Minibinder design against the putative HNH nuclease YajD

A tryptophan sits near the start of a greasy, leucine-rich helical stretch at the C-terminal end of YajD, a putative HNH nuclease from Bacilli. That stretch, with charged residues at both ends and a tyrosine-bearing loop alongside, is the site for a 66-residue, three-helix minibinder. All structures and outcomes here are computed, and nothing has been measured in a laboratory.

The target sequence, possibly one domain of the protein, is: MTDVKFYKSPRWLAKRDSILRRDKYECQNCKRYFKNKEAKTVHHIYFYEDYPKLSLVSWNLISLCNECHNKMHNRFDDTPTKLGIILQEKKKKEFENWLTPLLIVIKIEVLRERLG

The starting binder is: MSEAEREAFEVLFEAARSPKFLALFSRKYRYPLGGEDAPPFEATPEDEREFERVLARIKRILARAA

A model of the two together, with the target as the first chain:
């Protein structure tokens, strides 16, 4: 929320619209509970402030109504709530796949150092 | 995935929660992580020491399997 420049950027606005269309303008959390409610925002599952490099990555973005969006983070310390953590856990495989190349880079460095 | 690789991955997973770690990783290895729209990052000497400490830990774990 604090990075006003990002949230006004053309790239974010285009991505937001793309995600809303993907989600048929429906709150995806309400849909899990068989309720139909209009999405009003696009939420970063792994929070923008913690993971700016995931800010425009589609698997990290989900359309939510305002009520569900407000339930994703603790107000005063901006940590994920239990519901926020559940969404993150659903994307743990995608997050791990995103990190795997970094481990490979480190592994190659270790092997090169051993082989001289 | 070997036991050492799983252990190293868990350390990397926790470190990746830090935007500072990821920025320093990208800089060190010239590894593109995107984020041109992200705010500029300025590393302090303390940030760099923490990065190297965590990276060294990951490397030590991986070296046990080598």
């Amino acid at each position: 929320m604090t990075d006003v420049k990002f949230y006004k950027s053309p790239r974010w606005l285009a991505k937001r619209d793309s995600i809303l269309r993907r989600d048929k303008y429906e709150c995806q959390n309400c849909k899990r509970y068989f309720k139909n409610k209009e999405a009003k925002t696009v939420h970063h599952i792994y929070f923008y402030e913690d993971y700016p490099k995931l800010s425009l990555v589609s698997w990290n973005l989900i359309s939510l109504c305002n009520e569900c969006h407000n339930k994703m983070h603790n107000r005063f310390d901006d940590t994920p709530t239990k519901l926020g953590i559940i969404l993150q856990e659903k994307k743990k495989k995608e997050f791990e796949n995103w990190l795997t190349p970094l481990l490979i880079v480190i592994k190659i460095e270790v092997l090169r150092e051993r082989l001289g | 995935m070997s036991e050492a690789e799983r252990e190293a991955f868990e350390v990397l997973f926790e470190a990746a929660r830090s935007p500072k770690f990821l920025a320093l990783f990208s800089r060190k290895y010239r590894y593109p992580l995107g984020g041109e729209d992200a705010p500029p990052f300025e590393a302090t000497p303390e940030d760099e020491r923490e990065f190297e400490r965590v990276l060294a830990r990951i490397k030590r774990i991986l070296a046990r399997a080598a």

At the outset, the binder's first helix lays Phe9, Leu12, Phe13 and Ala16 along the target's Phe95, Leu99, Leu102 and Leu103. Its second helix and the following loop cover the target's Trp98, Leu102 and Val105, and its third helix reaches from Leu103 to Arg114. Each variant makes one change to the current lead, initially this design, and is compared with it.

Changing Arg17 to Tyr in the binder's first helix leaves predicted binding about the same. The arginine lies against the target's Tyr51, whereas the tyrosine rests on Phe95, and binder Leu33 picks up the target's Trp98. Trading one aromatic partner for another seems to bring no net gain, so Arg17 stays.

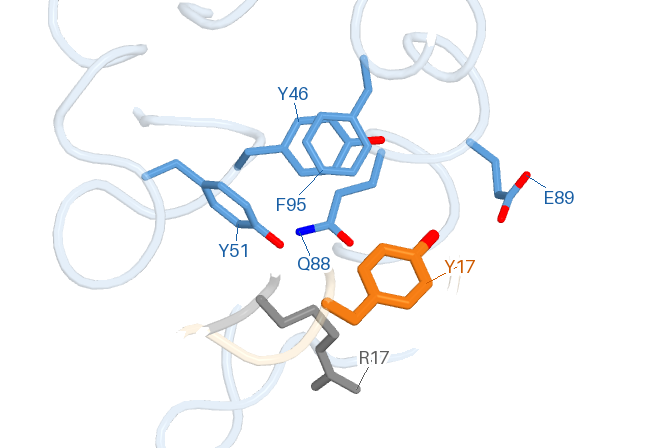
Arg17 to Tyr near the target's Tyr51 and Phe95, with the old side chain in gray, the new one in orange and target residues in blue. The close-ups each come from a single predicted structure, whose polar contacts are dashed; the text counts only contacts that most of the models share.

With Phe13 changed to Arg, one turn earlier, the binder is predicted to bind more tightly. Both side chains lie against the target's Phe95 and Leu99, so the contacts alone do not explain the gain. Arginine's long stem can cover a nonpolar surface while its charged tip stays in water, which may suit the edge of the patch. This variant becomes the current lead.

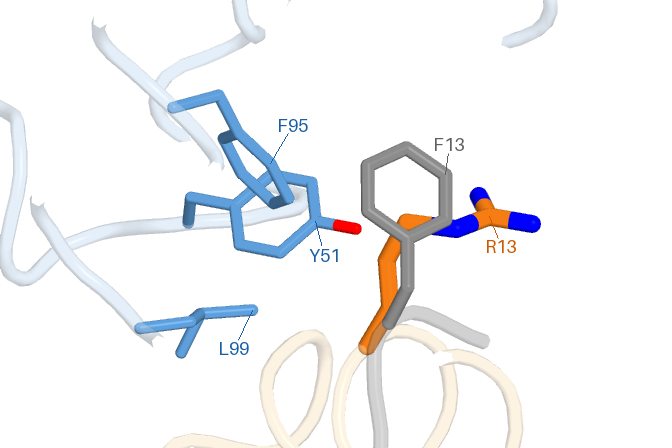
Phe13 to Arg, with the target's Tyr51, Phe95 and Leu99.

Ala16 to Leu, also in the first helix, gives a variant predicted to bind far more weakly. The alanine sits against the target's Trp98 and Leu99, and the leucine additionally reaches Tyr51 and Leu102. Although a few contacts form elsewhere, binder Pro19 loses the target's Pro52 and binder Leu22 loses Trp98. The larger side chain probably props the start of the second helix away from the target. Alanine is kept.

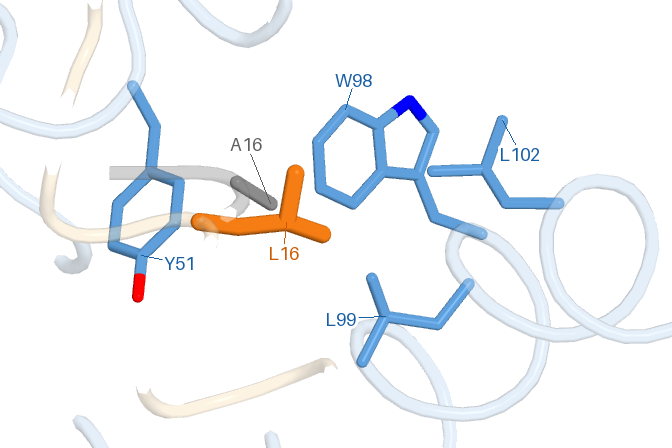
Ala16 to Leu among the target's Tyr51, Trp98, Leu99 and Leu102.

When binder Leu12 becomes Phe, in the middle of the first helix, predicted binding is much weaker. The leucine touches the target's Leu102 and Leu103. The ring keeps Leu102 and adds Leu99 and Ile106, but gives up Leu103, as does binder Leu62. A rigid ring appears to fit poorly among these aliphatic side chains, and the change is dropped.

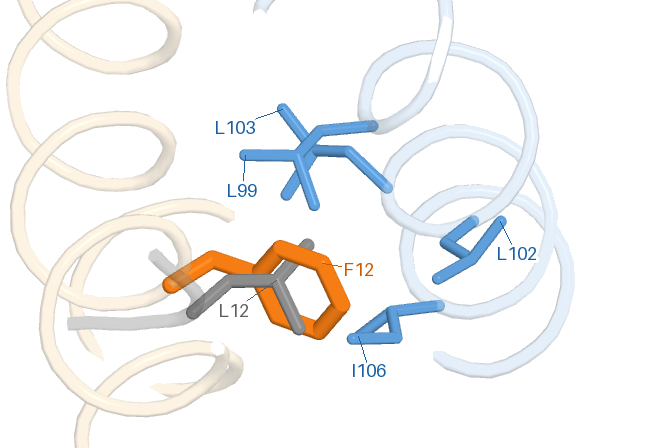
Leu12 to Phe, with the target's Leu99, Leu102, Leu103 and Ile106.

Near the end of the binder's third helix, Ala63 to Asn makes no real difference to predicted binding. The backbone already hydrogen-bonds to the target's Arg114, and asparagine adds a side-chain hydrogen bond to it. At such an exposed spot, the new bond may merely replace one to water. The current lead keeps Ala63.

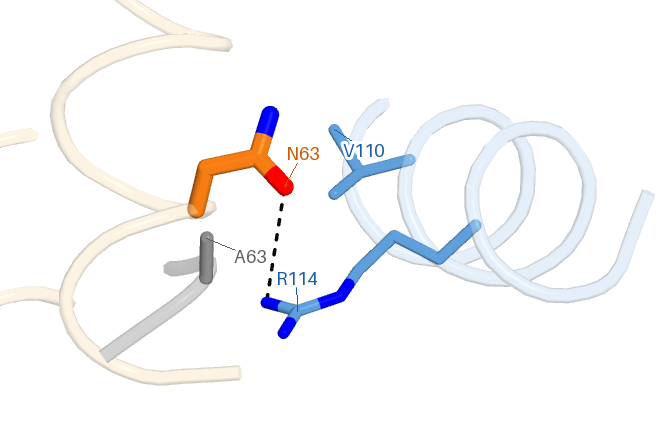
Ala63 to Asn beside the target's Val110 and Arg114.

A variant with Phe25 changed to Leu in the binder's second helix is predicted to bind about as tightly as the current lead. The ring spans the target's Leu102, Val105 and Ile106, and the leucine holds all but Val105. Binder Tyr29 gains a contact with Ile106, perhaps making up the difference in this setting. Phe25 remains.

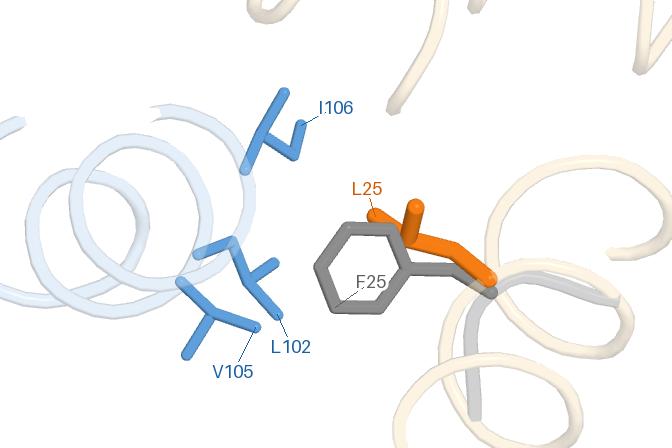
Phe25 to Leu against the target's Leu102, Val105 and Ile106.

Changing binder Arg13 to Thr weakens predicted binding. Threonine still touches the target's Leu99 but no longer reaches Phe95, and contacts shift around the target loop from Asp50 to Lys53. The short, uncharged side chain probably covers too little, and its branching near the backbone is less suited to a helix. Arginine stays.

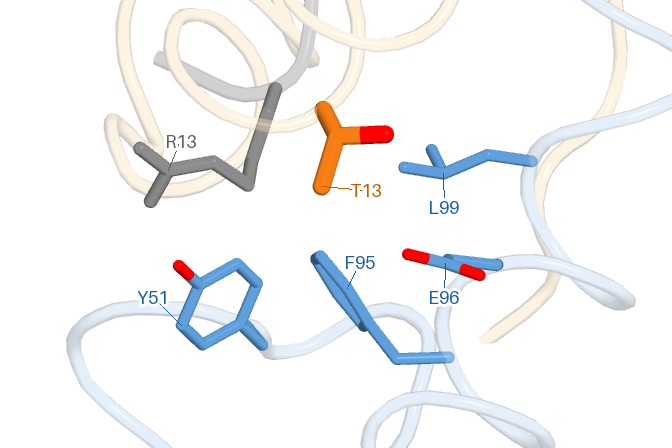
Arg13 to Thr, with the target's Tyr51, Phe95, Glu96 and Leu99.

In the binder's long loop, Glu36 to Phe leaves predicted affinity essentially level. The glutamate only grazes the target's Arg11 and Lys53, while the phenylalanine settles against the target's Phe6 and forms a backbone hydrogen bond to Ser55. Pinning a flexible loop may cost as much as these peripheral contacts return. The change is not adopted.

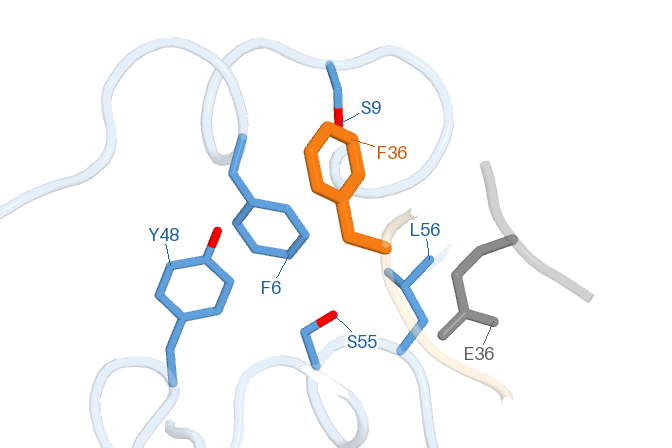
Glu36 to Phe near the target's Phe6 and Ser55, with the old binder overlaid on the new pose.

The variant with Phe9 changed to Met, in the binder's first helix, is predicted to bind more tightly. Methionine keeps the ring's contacts with the target's Glu96, Leu99 and Leu103 and adds Thr100. Binder Leu12 now reaches the target's Leu99, and binder Arg13 lies along Lys92 despite their like charges, while some contacts with the target's Tyr51, Pro52 and Lys53 fall away. A flexible side chain plausibly lets the two helices settle together better. This becomes the current lead, carrying Met9 and Arg13.

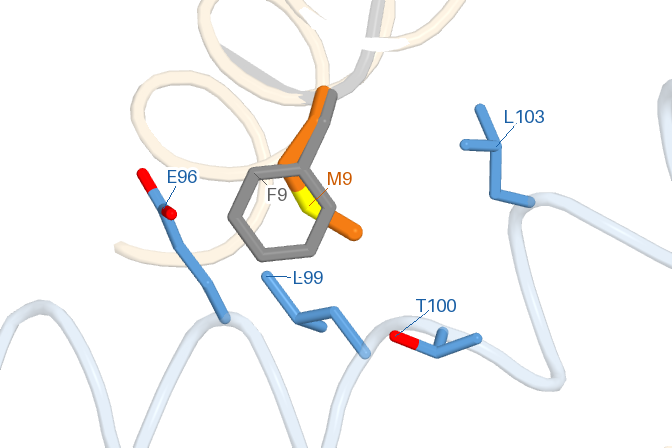
Phe9 to Met, with the target's Glu96, Leu99, Thr100 and Leu103 and the old binder overlaid on the new pose.

Binder Leu12 to Val is predicted to bind more weakly. In the current lead, leucine touches the target's Leu99, Leu102 and Leu103, and valine falls short of Leu103. Binder Met9 and Arg13 also lose contact with the target's Glu96 and Lys92, respectively. Valine seems to underfill the space, and a new salt bridge from binder Glu36 to the target's Arg11 does not compensate. Leucine is retained.

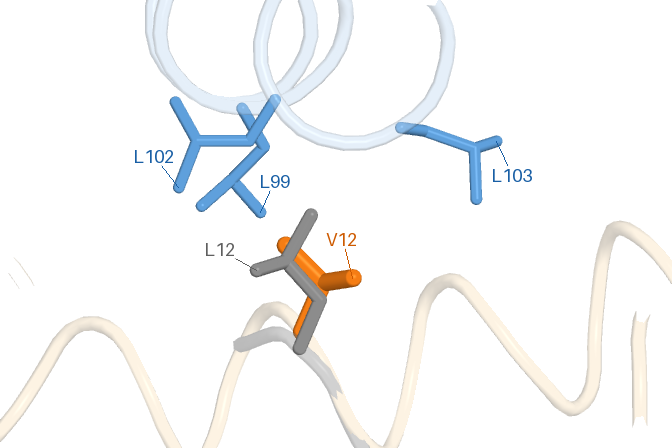
Leu12 to Val, with the target's Leu99, Leu102 and Leu103 and the old binder overlaid on the new pose.

Phe25 to Leu, now made in the binder that carries Met9, lowers predicted affinity. This time the leucine touches only the target's Leu102, giving up both Val105 and Ile106. Binder Tyr29 again moves onto Ile106, but binder Tyr31 loses Val105, and the first helix sheds contacts too. The smaller side chain apparently suffices in one background and not in another, so Phe25 stays.

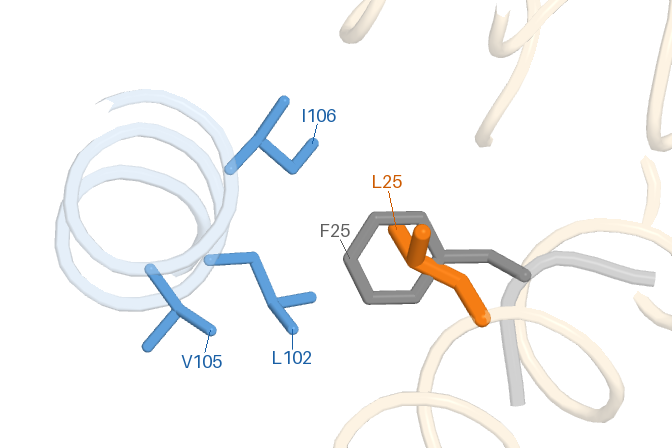
Phe25 to Leu in the Met9 background, with the target's Leu102, Val105 and Ile106.

With Pro39 changed to Gly in the binder's long loop, binding is predicted to be weaker. Neither residue makes lasting contact with the target, yet binder Arg13 comes away from the target's Lys92 and Glu96, and binder Ala16 loses a backbone hydrogen bond to Tyr51. Any effect is indirect, perhaps because proline stiffens a loop that glycine loosens. The proline is kept.

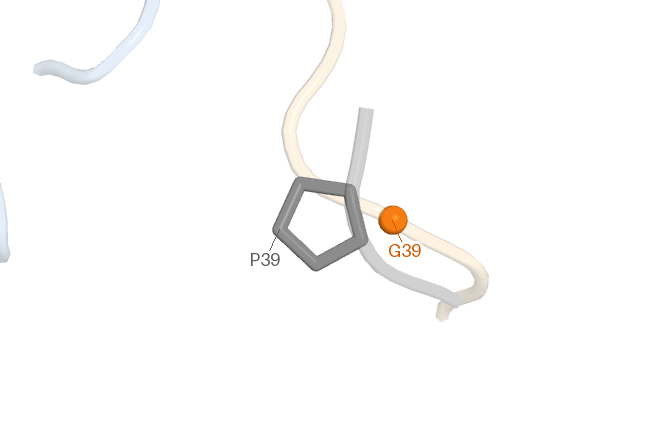
Pro39 to Gly, with the old binder overlaid on the new pose and no target residue near enough to show.

Changing binder Leu12 to Tyr gives far weaker predicted binding. The variant has no reliable modelled placement on the target, so nothing can be said about what replaces leucine's contacts with the target's Leu99, Leu102 and Leu103. A ring already fits poorly here, and a hydroxyl would likely be hard to satisfy among leucines. The current lead stands.

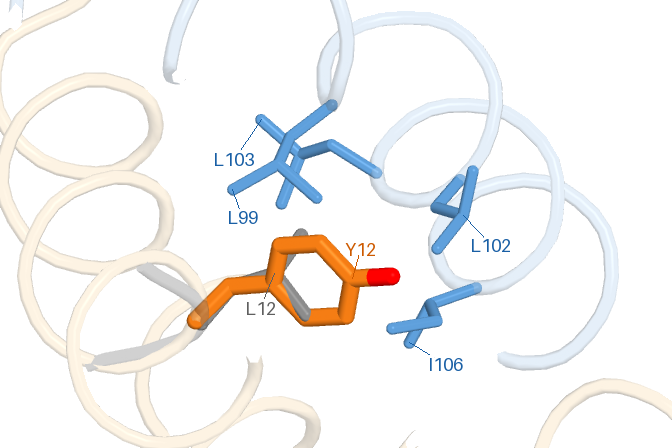
Leu12 to Tyr, overlaid on the earlier design's pose, with the target's Leu99, Leu102, Leu103 and Ile106.

Leu22 to Phe, in the binder's second helix, is predicted to bind more weakly. The leucine rests on the target's Tyr51, whereas the ring lies among Lys53, Trp98, Leu99 and Leu102. Binder Met9 then loses the target's Leu103, and binder Arg17 loses its salt bridge to Glu89. As at position 16, extra bulk seems to win local contacts by displacing others. Leu22 remains.

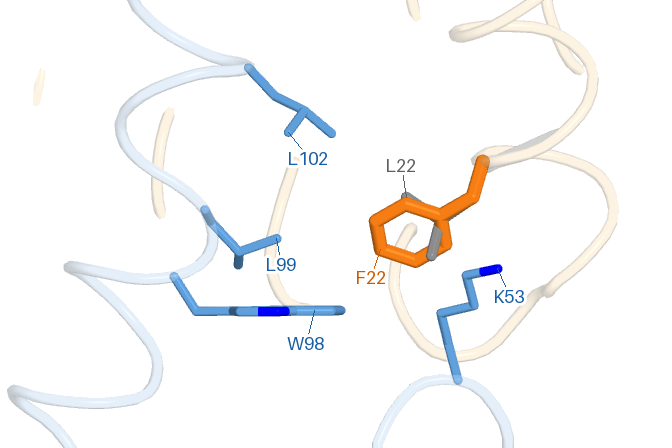
Leu22 to Phe, with the target's Lys53, Trp98, Leu99 and Leu102 and the old binder overlaid on the new pose.

When binder Arg13 becomes Gln, predicted affinity falls. Glutamine preserves the contacts with the target's Phe95 and Leu99, but lacks arginine's contact with Lys92 and the salt bridge to Glu96 seen in the current lead. Since phenylalanine and threonine also do less well, the position appears to favor length and positive charge together, even with a lysine nearby. Arginine is kept.

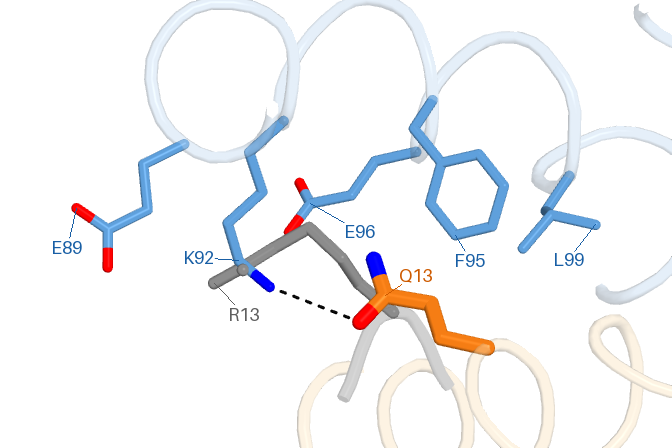
Arg13 to Gln, with the target's Lys92, Phe95, Glu96 and Leu99.

With Leu12 changed to Trp, the binder is predicted to bind much more weakly. As with tyrosine, no dependable pose emerges. The indole is most likely too large for the space that leucine fills between the target's Leu99, Leu102 and Leu103, and the change is discarded.

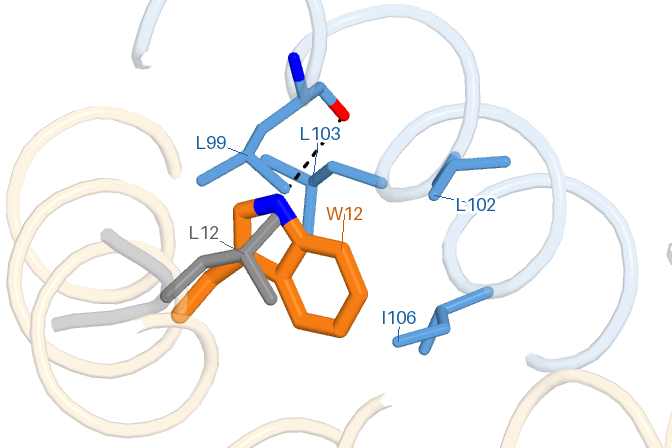
Leu12 to Trp, with the target's Leu99, Leu102, Leu103 and Ile106.

Glu5 to Lys, early in the binder's first helix, leaves predicted binding roughly unchanged. The salt bridge to the target's Lys107 disappears, and the new lysine lies against Leu103 instead. That exposed ion pair may be worth little, or the new packing may offset its loss. The current lead keeps Glu5.

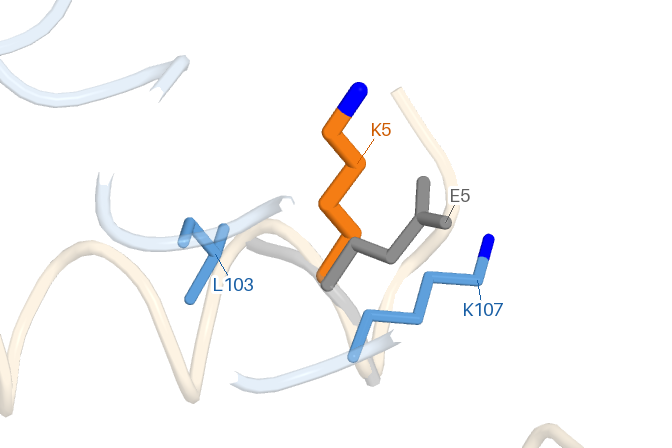
Glu5 to Lys beside the target's Leu103 and Lys107.

Next door, changing binder Arg6 to Tyr yields weaker predicted binding. The arginine forms a salt bridge with the target's Glu96, while the tyrosine finds no stable partner. This echoes the glutamine result at position 13 and suggests that positive charge near Glu96 is useful. Arg6 stays.

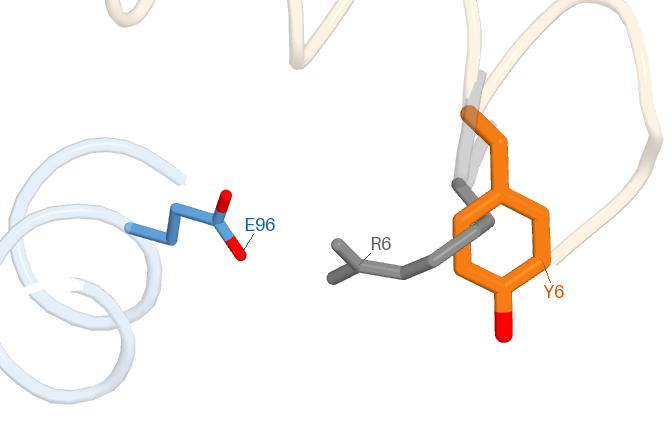
Arg6 to Tyr near the target's Glu96.

Binder Leu12 to Met is predicted to bind more weakly. Methionine touches the same target residues, Leu99, Leu102 and Leu103, so the contacts offer no explanation. Leucine's compact, branched shape may simply match the space better than anything smaller, bulkier or more flexible. The change is not carried forward.

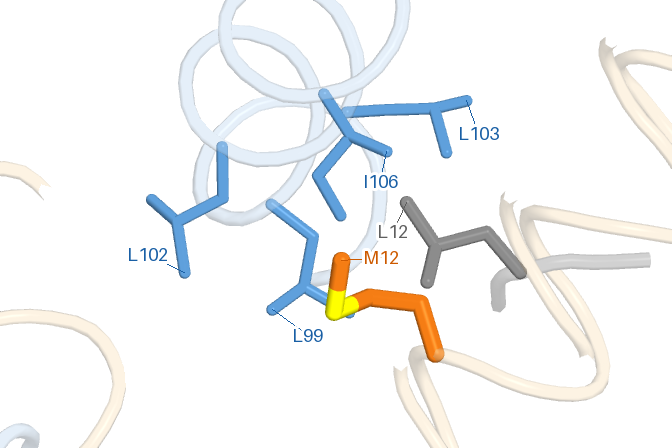
Leu12 to Met, with the target's Leu99, Leu102, Leu103 and Ile106.

The best design overall combines Phe9 to Met with Phe13 to Arg. It has a confidently modelled interface and is predicted to bind far more tightly than the starting binder.

Its sequence is: MSEAEREAMEVLREAARSPKFLALFSRKYRYPLGGEDAPPFEATPEDEREFERVLARIKRILARAA

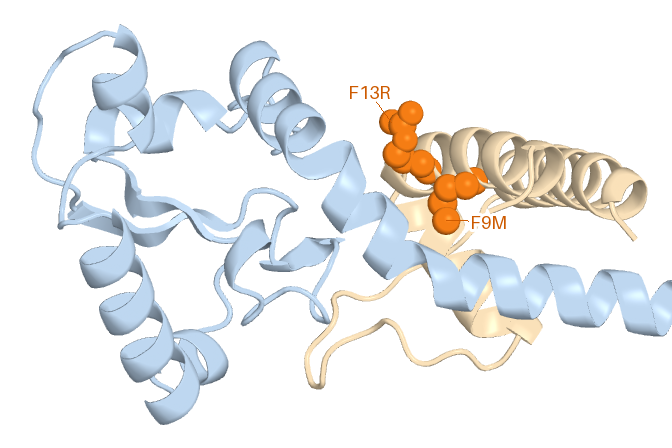
The final complex, with the target in pale blue, the binder in pale orange and the changed side chains, Met9 and Arg13, as orange spheres.

For this target, the predictions favor closely fitted nonpolar side chains along Leu99, Leu102, Leu103, Val105 and Ile106. On the binder, that means leucine at 12, flexible methionine at 9, small alanine at 16, leucine at 22 and phenylalanine at 25, with proline retained at 39 in the loop. Binder Tyr29, Tyr31, Leu33, Leu55, Ile58 and Leu62 complete the modelled packing, and binder Lys59 pairs with the target's Glu109 and Glu113, though none of these is varied here.

At the edge of the patch, the predictions favor arginine at binder positions 6 and 13, both facing the target's Glu96, with the stem of Arg13 also covering Phe95 and Leu99. The changes at binder positions 5, 17, 36 and 63 make little predicted difference. The main things to avoid are aromatic rings at 12 and added bulk at 16, followed by a ring at 22 and the loss of either arginine. Bulkier side chains can touch more of this target and still be predicted to bind more weakly.